# Antibody recognition of UPF0235 protein RAS1_40680

The target was UPF0235 protein RAS1_40680 from Planctomycetota: MTLDCLQLTESPAGVEFQIKVVPGASRDRVAGVLGTALKIAVSAPPEAGKANAAIIELLAARLAVRRKDVEIVSGHTQARKRIRVAGVSAVEVRQRLRQSDG

The starting antibody Fv, with heavy (HC) and light (LC) chains each numbered sequentially, was: VH: QVQLVESGGGLVKPGGSLRLSCVSSGFTLSRYVMSWVRQAPGGGLEWVANIMPSENNIYYVDSVKGRFTSSRDNTKNSLFLQLNSLRAEDTGIYYCTRQTFRYFNWGQGTLVTVSS VL: DVVLTQSPLSLPVILGQPASISCRSSQSLQRSEDDTALNWFQQRPGQSPRRLIYKASDRDSGVPERFSGSGSGTDFTLEISRVEAEDVGIYYCMQDLKNLNTFGQGTKVEIK

The two are predicted to dock like this:
């Protein structure tokens, strides 16, 4: 999975990046990069709340941070969302997203 | 429990040098934005440096650029601030901080006095 | 160069009454529609500062509900709905929009 195009921004508030959500997947997973955004497939129902909770849980597990360290900062009801993560560097985000789910 | 403990402050003449340390515990130092903040006599707070988790991303306030250098040693859970060419206006309490959007931690501070 | 200007700089208050502190920024602090890079800190006498509010309106952990933040863009307010004796101290707004943070001048809160 080539993540070199994924745009990550570090700030005092945390590491930020955009995601593109594809619903209807058989399981929740990181599905590569679309332009400068991280593509995430979710299996949760199309309700924004359940899809958003699944995204937060997936990213927290993948990035080895707590769920409260991940927030959706914009796009709560849209397929294109902006994410902020605390407790991880941009380098670590890119490294951990490259690793397979094991 | 998160703790930040500063040390290395003291009395020094103008033009002198000091090295401040901040020993951290209760979190993985390399994963967080760490900062130095100082408080002048009389109360004003000034951000001195932000040390991003990414290596070599350190941002200094203009008044200290070229004189102060910060670093971190993740194996010792320590943040350092080298203060060179000190001036009277550098006098103050120097705090070490950890910041994120979710939480913000301060040490107790260490006093730096620059006086003839 | 983000400059934060607080008003008032000295605020005598009456126990049990509301109090309000203003912070104005030289530029917008919006990262996005719902993401504002404005924080409020309290420093009690003899103590290190602690954060009260982040993202203009979100209370930090353990902060009493009597503290609330509001505002967007360049104009922000910290309110204390019912002042208590322990609220004496200096209050600072702080921006984290850029890679180096800045503080307002501080507002000293004293009981009348």
């Amino acid at each position: 999975m080539t993540l070199d195009c994924l745009q990550l921004t570090e700030s005092p508030a945390g590491v930020e990046f955009q995601i593109k959500v594809v619903p209807g997947a058989s399981r929740d997973r990181v599905a590569g990069v679309l332009g400068t955004a991280l593509k995430i497939a979710v299996s949760a129902p199309p309700e924004a709340g359940k899809a958003n909770a699944a995204i937060i849980e997936l990213l927290a597990a993948r990035l080895a941070v707590r769920r409260k360290d991940v927030e959706i900062v914009s796009g709560h009801t849209q397929a294109r969302k902006r994410i902020r993560v605390a407790g991880v560097s941009a380098v670590e985000v890119r490294q951990r997203l490259r690793q397979s789910d094991g | 429990q998160v703790q930040l403990v500063e040390s290395g402050g003291g009395l020094v003449k103008p033009g002198g040098s000091l090295r401040l340390s901040c020993v951290s515990s209760g979190f993985t130092l390399s994963r967080y934005v760490m900062s130095w903040v100082r408080q002048a006599p009389g109360g004003g707070l000034e951000w001195v440096a932000n040390i991003m988790p990414s290596e070599n991303n350190i941002y200094y306030v203009d008044s200290v650029k070229g004189r102060f250098t910060s670093s971190r040693d993740n194996t010792k859970n320590s943040l350092f601030l080298q203060l060179n060419s000190l001036r009277a206006e550098d006098t103050g309490i120097y705090y070490c901080t950890r910041q994120t959007f979710r939480y913000f931690n301060w040490g107790q501070g260490t006093l730096v006095t620059v006086s003839s | 160069d983000v400059v934060l200007t607080q008003s008032p700089l000295s605020l005598p208050v009456i126990l049990g009454q509301p109090a309000s502190i203003s912070c104005r920024s030289s530029q917008s602090l919006q990262r996005s529609e719902d993401d504002t890079a404005l924080n409020w800190f309290q420093q009690r006498p003899g103590q290190s500062p602690r954060r009260l509010i982040y993202k203009a309106s979100d209370r930090d952990s353990g902060v009493p509900e009597r503290f609330s933040g509001s505002g967007s863009g360049t104009d922000f307010t910290l309110e204390i709905s019912r002042v208590e004796a322990e609220d004496v101290g200096i209050y600072y707004c702080m921006q984290d929009l850029k890679n180096l943070n800045t503080f307002g001048q501080g507002t000293k809160v004293e009981i009348k």

All structures and binding outcomes were computed predictions, not measurements.

## 1. HC Tyr32 and Phe101

Histidine in place of HC Tyr32, with isoleucine in place of HC Phe101, rendered the binder far less potent in the prediction. The tyrosine had rested on target Gly87, while the phenylalanine lay among target Ala13, Asp69, Glu71, Arg84 and Ala86. Without these residues the antibody could not be placed reliably, and neither change could be blamed alone.

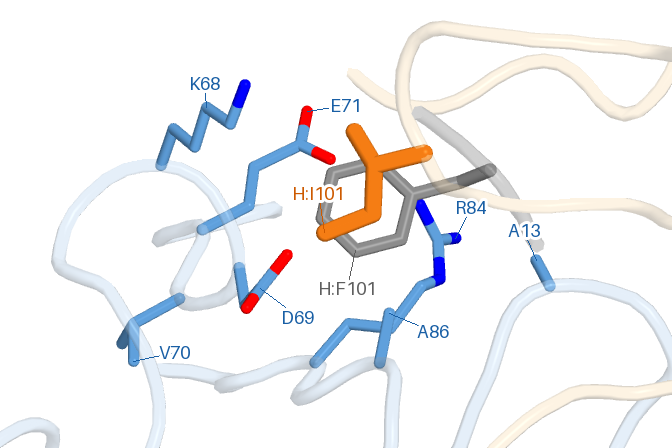
Isoleucine (orange) in place of HC Phe101 (gray), with target residues (blue) including Ala13, Glu71 and Arg84. Here and below, any dashes link polar atoms that lie close in one sampled model; the description keeps to bonds found in a majority of the models.

## 2. HC Tyr32 and Gln99, LC Ser32

The variant with lysine in place of HC Tyr32, asparagine in place of HC Gln99 and alanine in place of LC Ser32 was expected to bind far less tightly than the working design. The original residues had met target Gly87, Pro12 and, faintly, Val73 and Ser74, respectively. No dependable complex emerged to show which loss mattered.

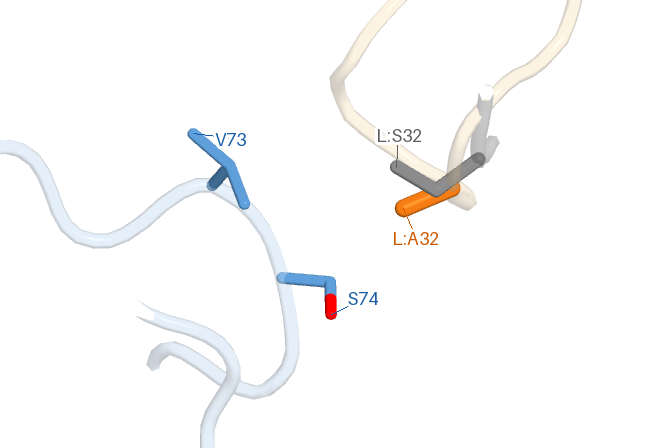
Alanine in place of LC Ser32, near target Val73 and Ser74.

## 3. HC Asn57

Phenylalanine in place of HC Asn57 was predicted to be neutral for binding. The asparagine had only grazed target Glu10, and the ring found no lasting partner. The antibody shifted and LC Asp34 gained a salt bridge to target Arg66, without net benefit. The change was dropped.

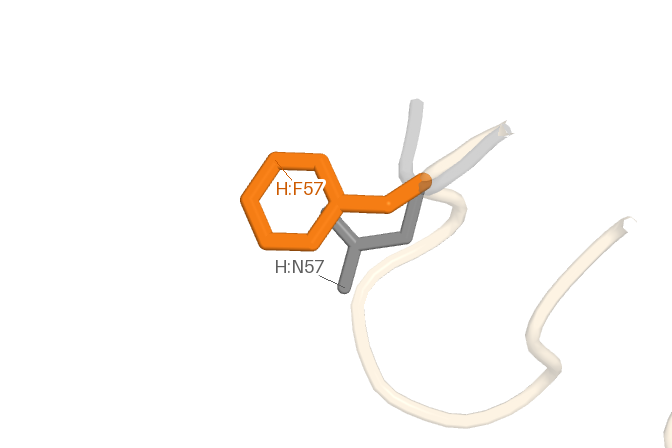
Phenylalanine in place of HC Asn57, with the old binder superimposed on the new pose.

## 4. HC Met52 and Arg102, LC Asp35

Aspartate in place of HC Met52, leucine in place of HC Arg102 and glutamine in place of LC Asp35 seemed to hurt predicted binding severely. The methionine had covered target Ser11 and Pro12, the arginine had engaged target Lys68, and LC Asp35 had paired with target Arg84. The variant had no credible binding mode, and its changes could not be judged separately.

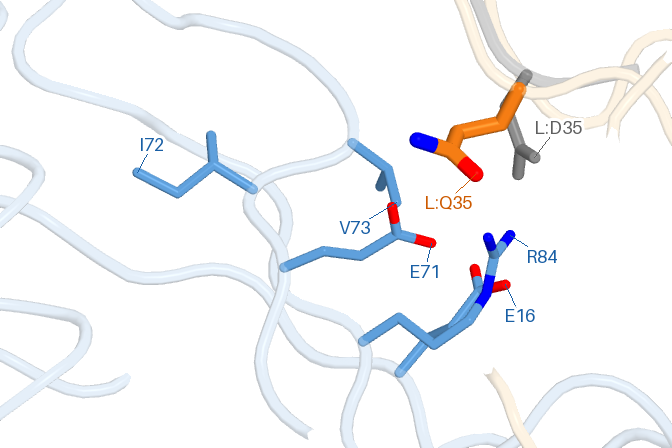
Glutamine in place of LC Asp35, overlaid on the earlier pose near target Glu16, Val73 and Arg84.

## 5. LC Ser32

Glycine in place of LC Ser32 left the modelled binder neither more nor less potent. Serine had brushed target Val73 and Ser74, and glycine still skimmed the latter, suggesting a dispensable side chain. Despite new contacts elsewhere, the starting antibody remained the working design.

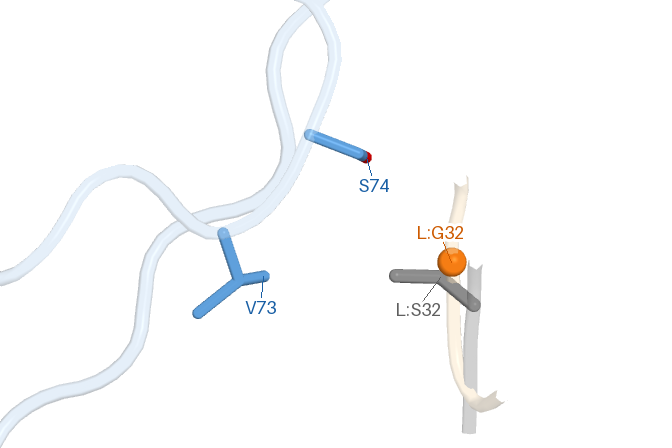
Glycine in place of LC Ser32, beside target Val73 and Ser74.

## 6. HC Met52

The variant with phenylalanine in place of HC Met52 was expected to bind more tightly than the working design. The ring kept methionine's contacts with target Ser11 and Pro12 and extended them to target Glu10, which also gained a hydrogen bond from HC Asn57. A broad, rigid face probably suited this stretch, since aromatic rings stack well against proline. The change was carried forward.

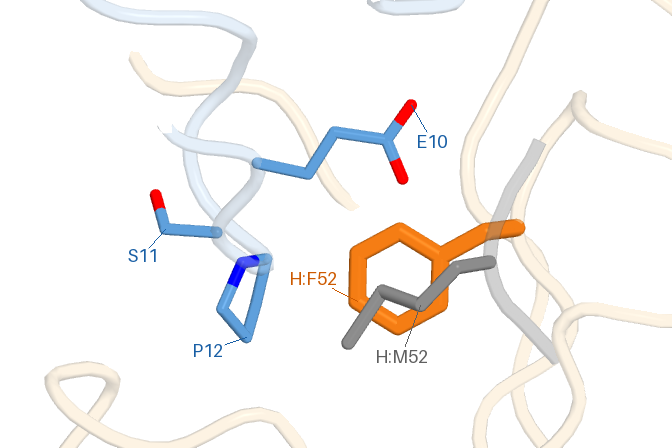
Phenylalanine in place of HC Met52, beside target Glu10, Ser11 and Pro12.

## 7. LC Arg31

Glycine in place of LC Arg31 was predicted to be highly detrimental to binding. In the working design, the arginine formed a salt bridge with target Glu16, despite lying near the positive target Arg84. Glycine gave no trustworthy complex, perhaps because it removed that pairing or loosened the loop.

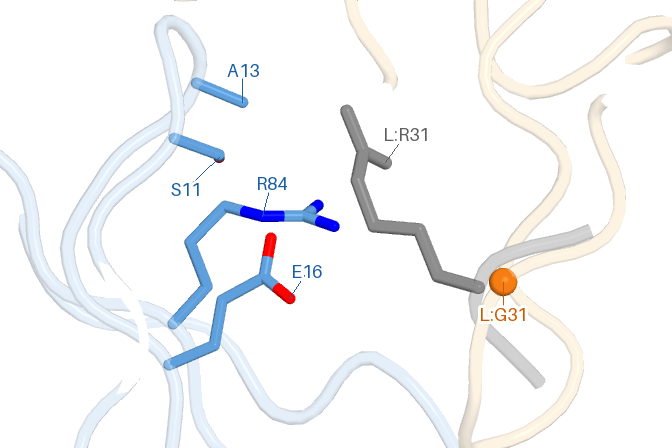
Glycine in place of LC Arg31, overlaid on the earlier pose near target Glu16 and Arg84.

## 8. HC Phe52 and Tyr103, LC Asn101

Tyrosine in place of HC Phe52, aspartate in place of HC Tyr103 and serine in place of LC Asn101 appeared to damage computed binding badly. The phenylalanine and asparagine had both touched target Pro12, while HC Tyr103 leaned on target Lys68. The new arrangement was too uncertain to reveal the cause.

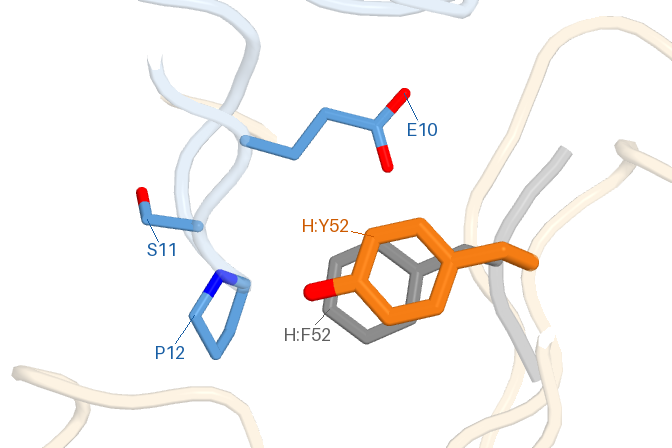
Tyrosine in place of HC Phe52, overlaid on the earlier pose near target Glu10, Ser11 and Pro12.

## 9. HC Arg31 and Phe101

Lysine in place of HC Arg31, with tyrosine in place of HC Phe101, made the binder far less potent in the prediction. Lysine lost arginine's hydrogen bonds to the backbone of target Ala64 and Gly87 but paired with target Glu92. Tyrosine bonded to the backbone of target Lys68, Val70 and Glu71, yet lost packing against target Asp69, Val70 and Ala86. Accommodating its hydroxyl may have unseated the ring, although the lysine could also have been responsible.

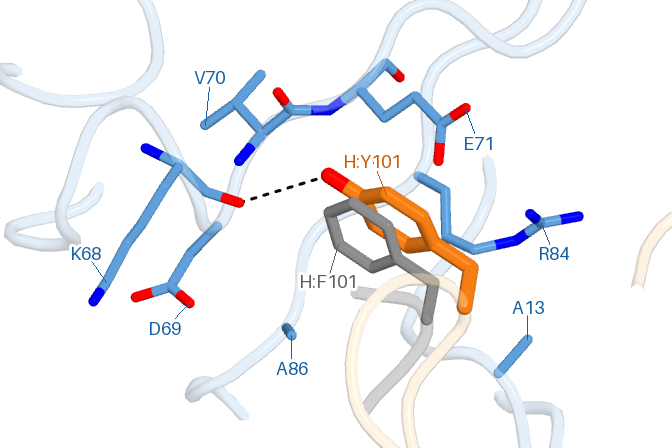
Tyrosine in place of HC Phe101, among target Lys68, Val70, Glu71 and Arg84.

## 10. HC Arg102 and LC Ser32

The variant with leucine in place of HC Arg102 and glycine in place of LC Ser32 was expected to bind more tightly, and became the working design. Leucine stayed against target Lys68, giving up arginine's hydrogen bond to its backbone, while glycine lost a faint contact with target Ser74. Glycine alone had been neutral in an earlier background, making leucine the likelier contributor, possibly by removing a positive charge beside the lysine.

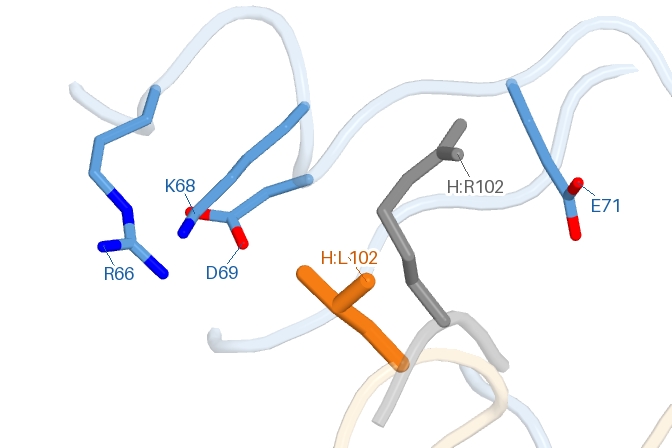
Leucine in place of HC Arg102, near target Arg66, Lys68 and Asp69.

## 11. HC Phe52

Aspartate in place of HC Phe52 was predicted to be strongly detrimental to binding. The ring had spanned target Glu10 through Pro12, and without it no convincing complex formed. A short carboxylate presumably covered the proline poorly and repelled the glutamate.

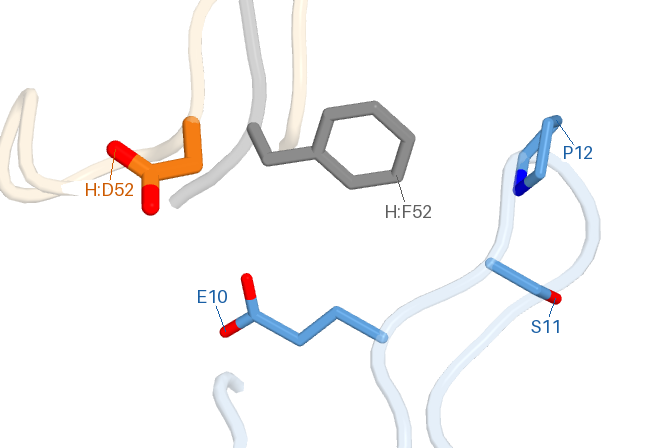
Aspartate in place of HC Phe52, overlaid on the earlier pose near target Glu10, Ser11 and Pro12.

## 12. HC Arg31 and Asn50

Phenylalanine in place of HC Arg31, with glycine in place of HC Asn50, seemed to hurt predicted binding. The ring preserved packing against target Gly87, Val88 and Glu92, but not the salt bridge to that glutamate. Glycine gave up a marginal contact with target Pro12, and HC Tyr103 lost its hydrogen bond to target Asp69. Either change could have caused the decline.

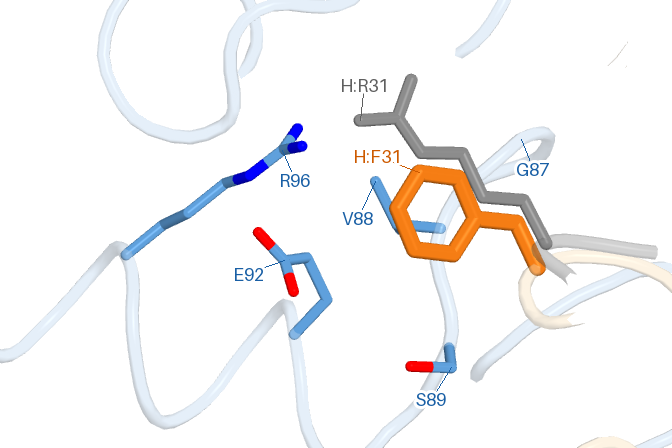
Phenylalanine in place of HC Arg31, near target Gly87, Val88 and Glu92.

## 13. HC Phe101

Leucine in place of HC Phe101 rendered the modelled binder far less potent. It still reached target Asp69, Arg84 and Ala86, but lost contact with target Glu71 and the backbone hydrogen bond to target Ala13. Neighbouring HC Thr100 and Tyr103 also lost contacts. Hydrophobicity alone apparently could not replace the ring's size and flat shape.

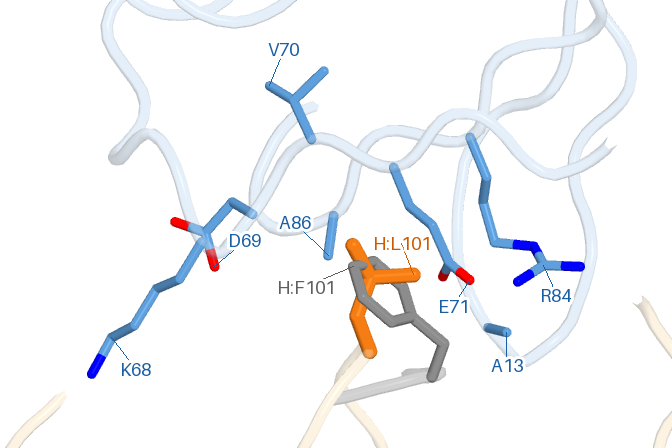
Leucine in place of HC Phe101, among target Ala13, Asp69, Arg84 and Ala86.

## 14. HC Phe101

The variant with glutamine in place of HC Phe101 was expected to bind far less tightly than the working design. Of the ring's partners, glutamine retained only target Ala13, without the backbone hydrogen bond. HC Tyr103 switched its hydrogen bond from target Asp69 to Lys68. A flexible amide seemed unable to fill this site, despite the charged surroundings.

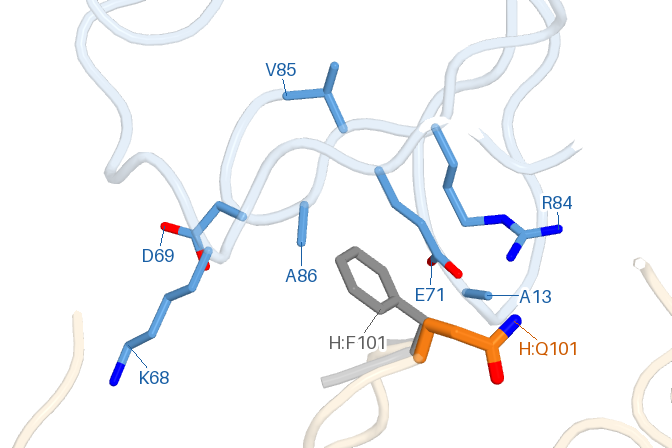
Glutamine in place of HC Phe101, among target Ala13, Asp69, Glu71 and Arg84.

## 15. HC Arg31, LC Asp35 and Asp96

Glycine in place of HC Arg31, arginine in place of LC Asp35 and methionine in place of LC Asp96 were together predicted to benefit binding, and all were kept. Glycine gave up the salt bridge to target Glu92, but removed a like charge near target Arg96 and bonded backbone to backbone with target Val88. Methionine settled against target Pro12, which aspartate had scarcely reached.

LC Arg35 made no persistent contact, but the acid near target Glu16 was gone. LC Arg31 now paired with that glutamate, and LC Asp34 took over the salt bridge to target Arg84 while leaving target His76. Reduced repulsion and better proline coverage were plausible causes, though no change was isolated.

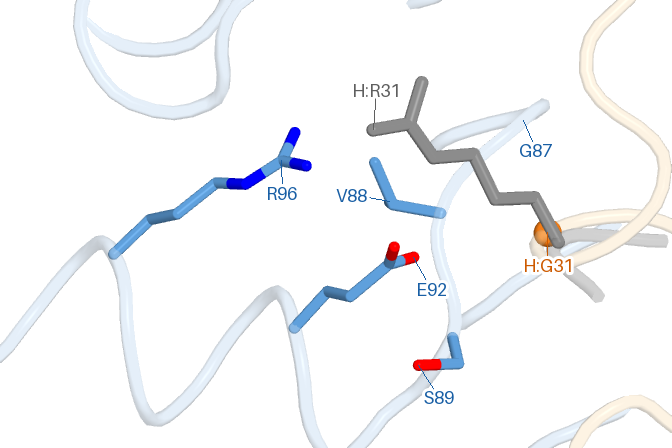
Glycine in place of HC Arg31, near target Val88, Glu92 and Arg96.

## 16. HC Tyr32 and LC Arg31

Phenylalanine in place of HC Tyr32, with leucine in place of LC Arg31, appeared to weaken computed binding. Phenylalanine rested on target Gly87 as tyrosine had. Leucine lost the salt bridge to target Glu16 and only brushed target Val73 and Arg84. That loss was the likelier cause, consistent with variant 7.

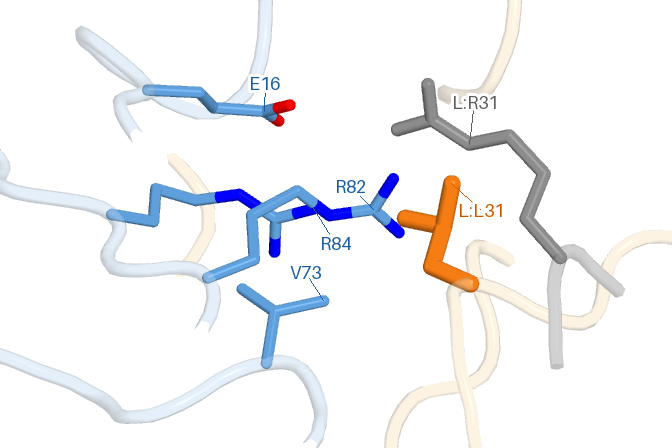
Leucine in place of LC Arg31, near target Glu16, Val73 and Arg84.

## The final design and what the predictions favored

Variant 15 was the best design, predicted to bind far better than the start: VH: QVQLVESGGGLVKPGGSLRLSCVSSGFTLSGYVMSWVRQAPGGGLEWVANIFPSENNIYYVDSVKGRFTSSRDNTKNSLFLQLNSLRAEDTGIYYCTRQTFLYFNWGQGTLVTVSS VL: DVVLTQSPLSLPVILGQPASISCRSSQSLQRGEDRTALNWFQQRPGQSPRRLIYKASDRDSGVPERFSGSGSGTDFTLEISRVEAEDVGIYYCMQMLKNLNTFGQGTKVEIK

It carried HC Gly31, Phe52 and Leu102, and LC Gly32, Arg35 and Met96.

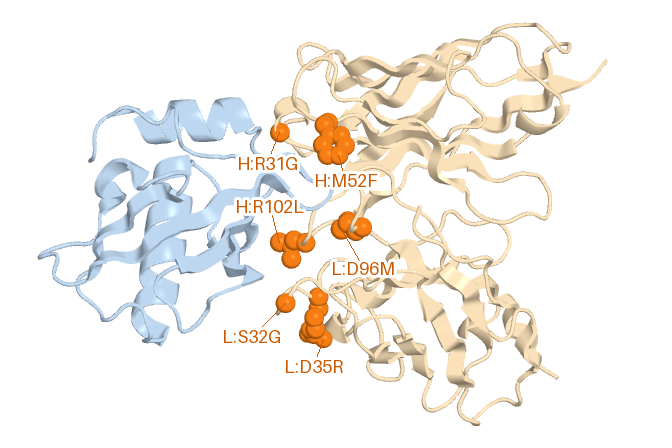
The final complex, with the target pale blue, the binder pale orange and side chains differing from the start as orange spheres.

The predictions favored phenylalanine at HC 101, between target Ala13, Glu71 and Arg84, and at HC 52, over target Glu10 to Pro12. They also favored arginine at LC 31, facing target Glu16. Further charge pairs in the best design joined LC Asp34 to target Arg84 and LC Lys55 to target Glu71. Nonpolar side chains at HC 102 and LC 96, and glycine at HC 31, were supported only by combined changes.

The changes to avoid were leucine or glutamine at HC 101, possibly tyrosine there too, aspartate at HC 52, and removal of the arginine at LC 31.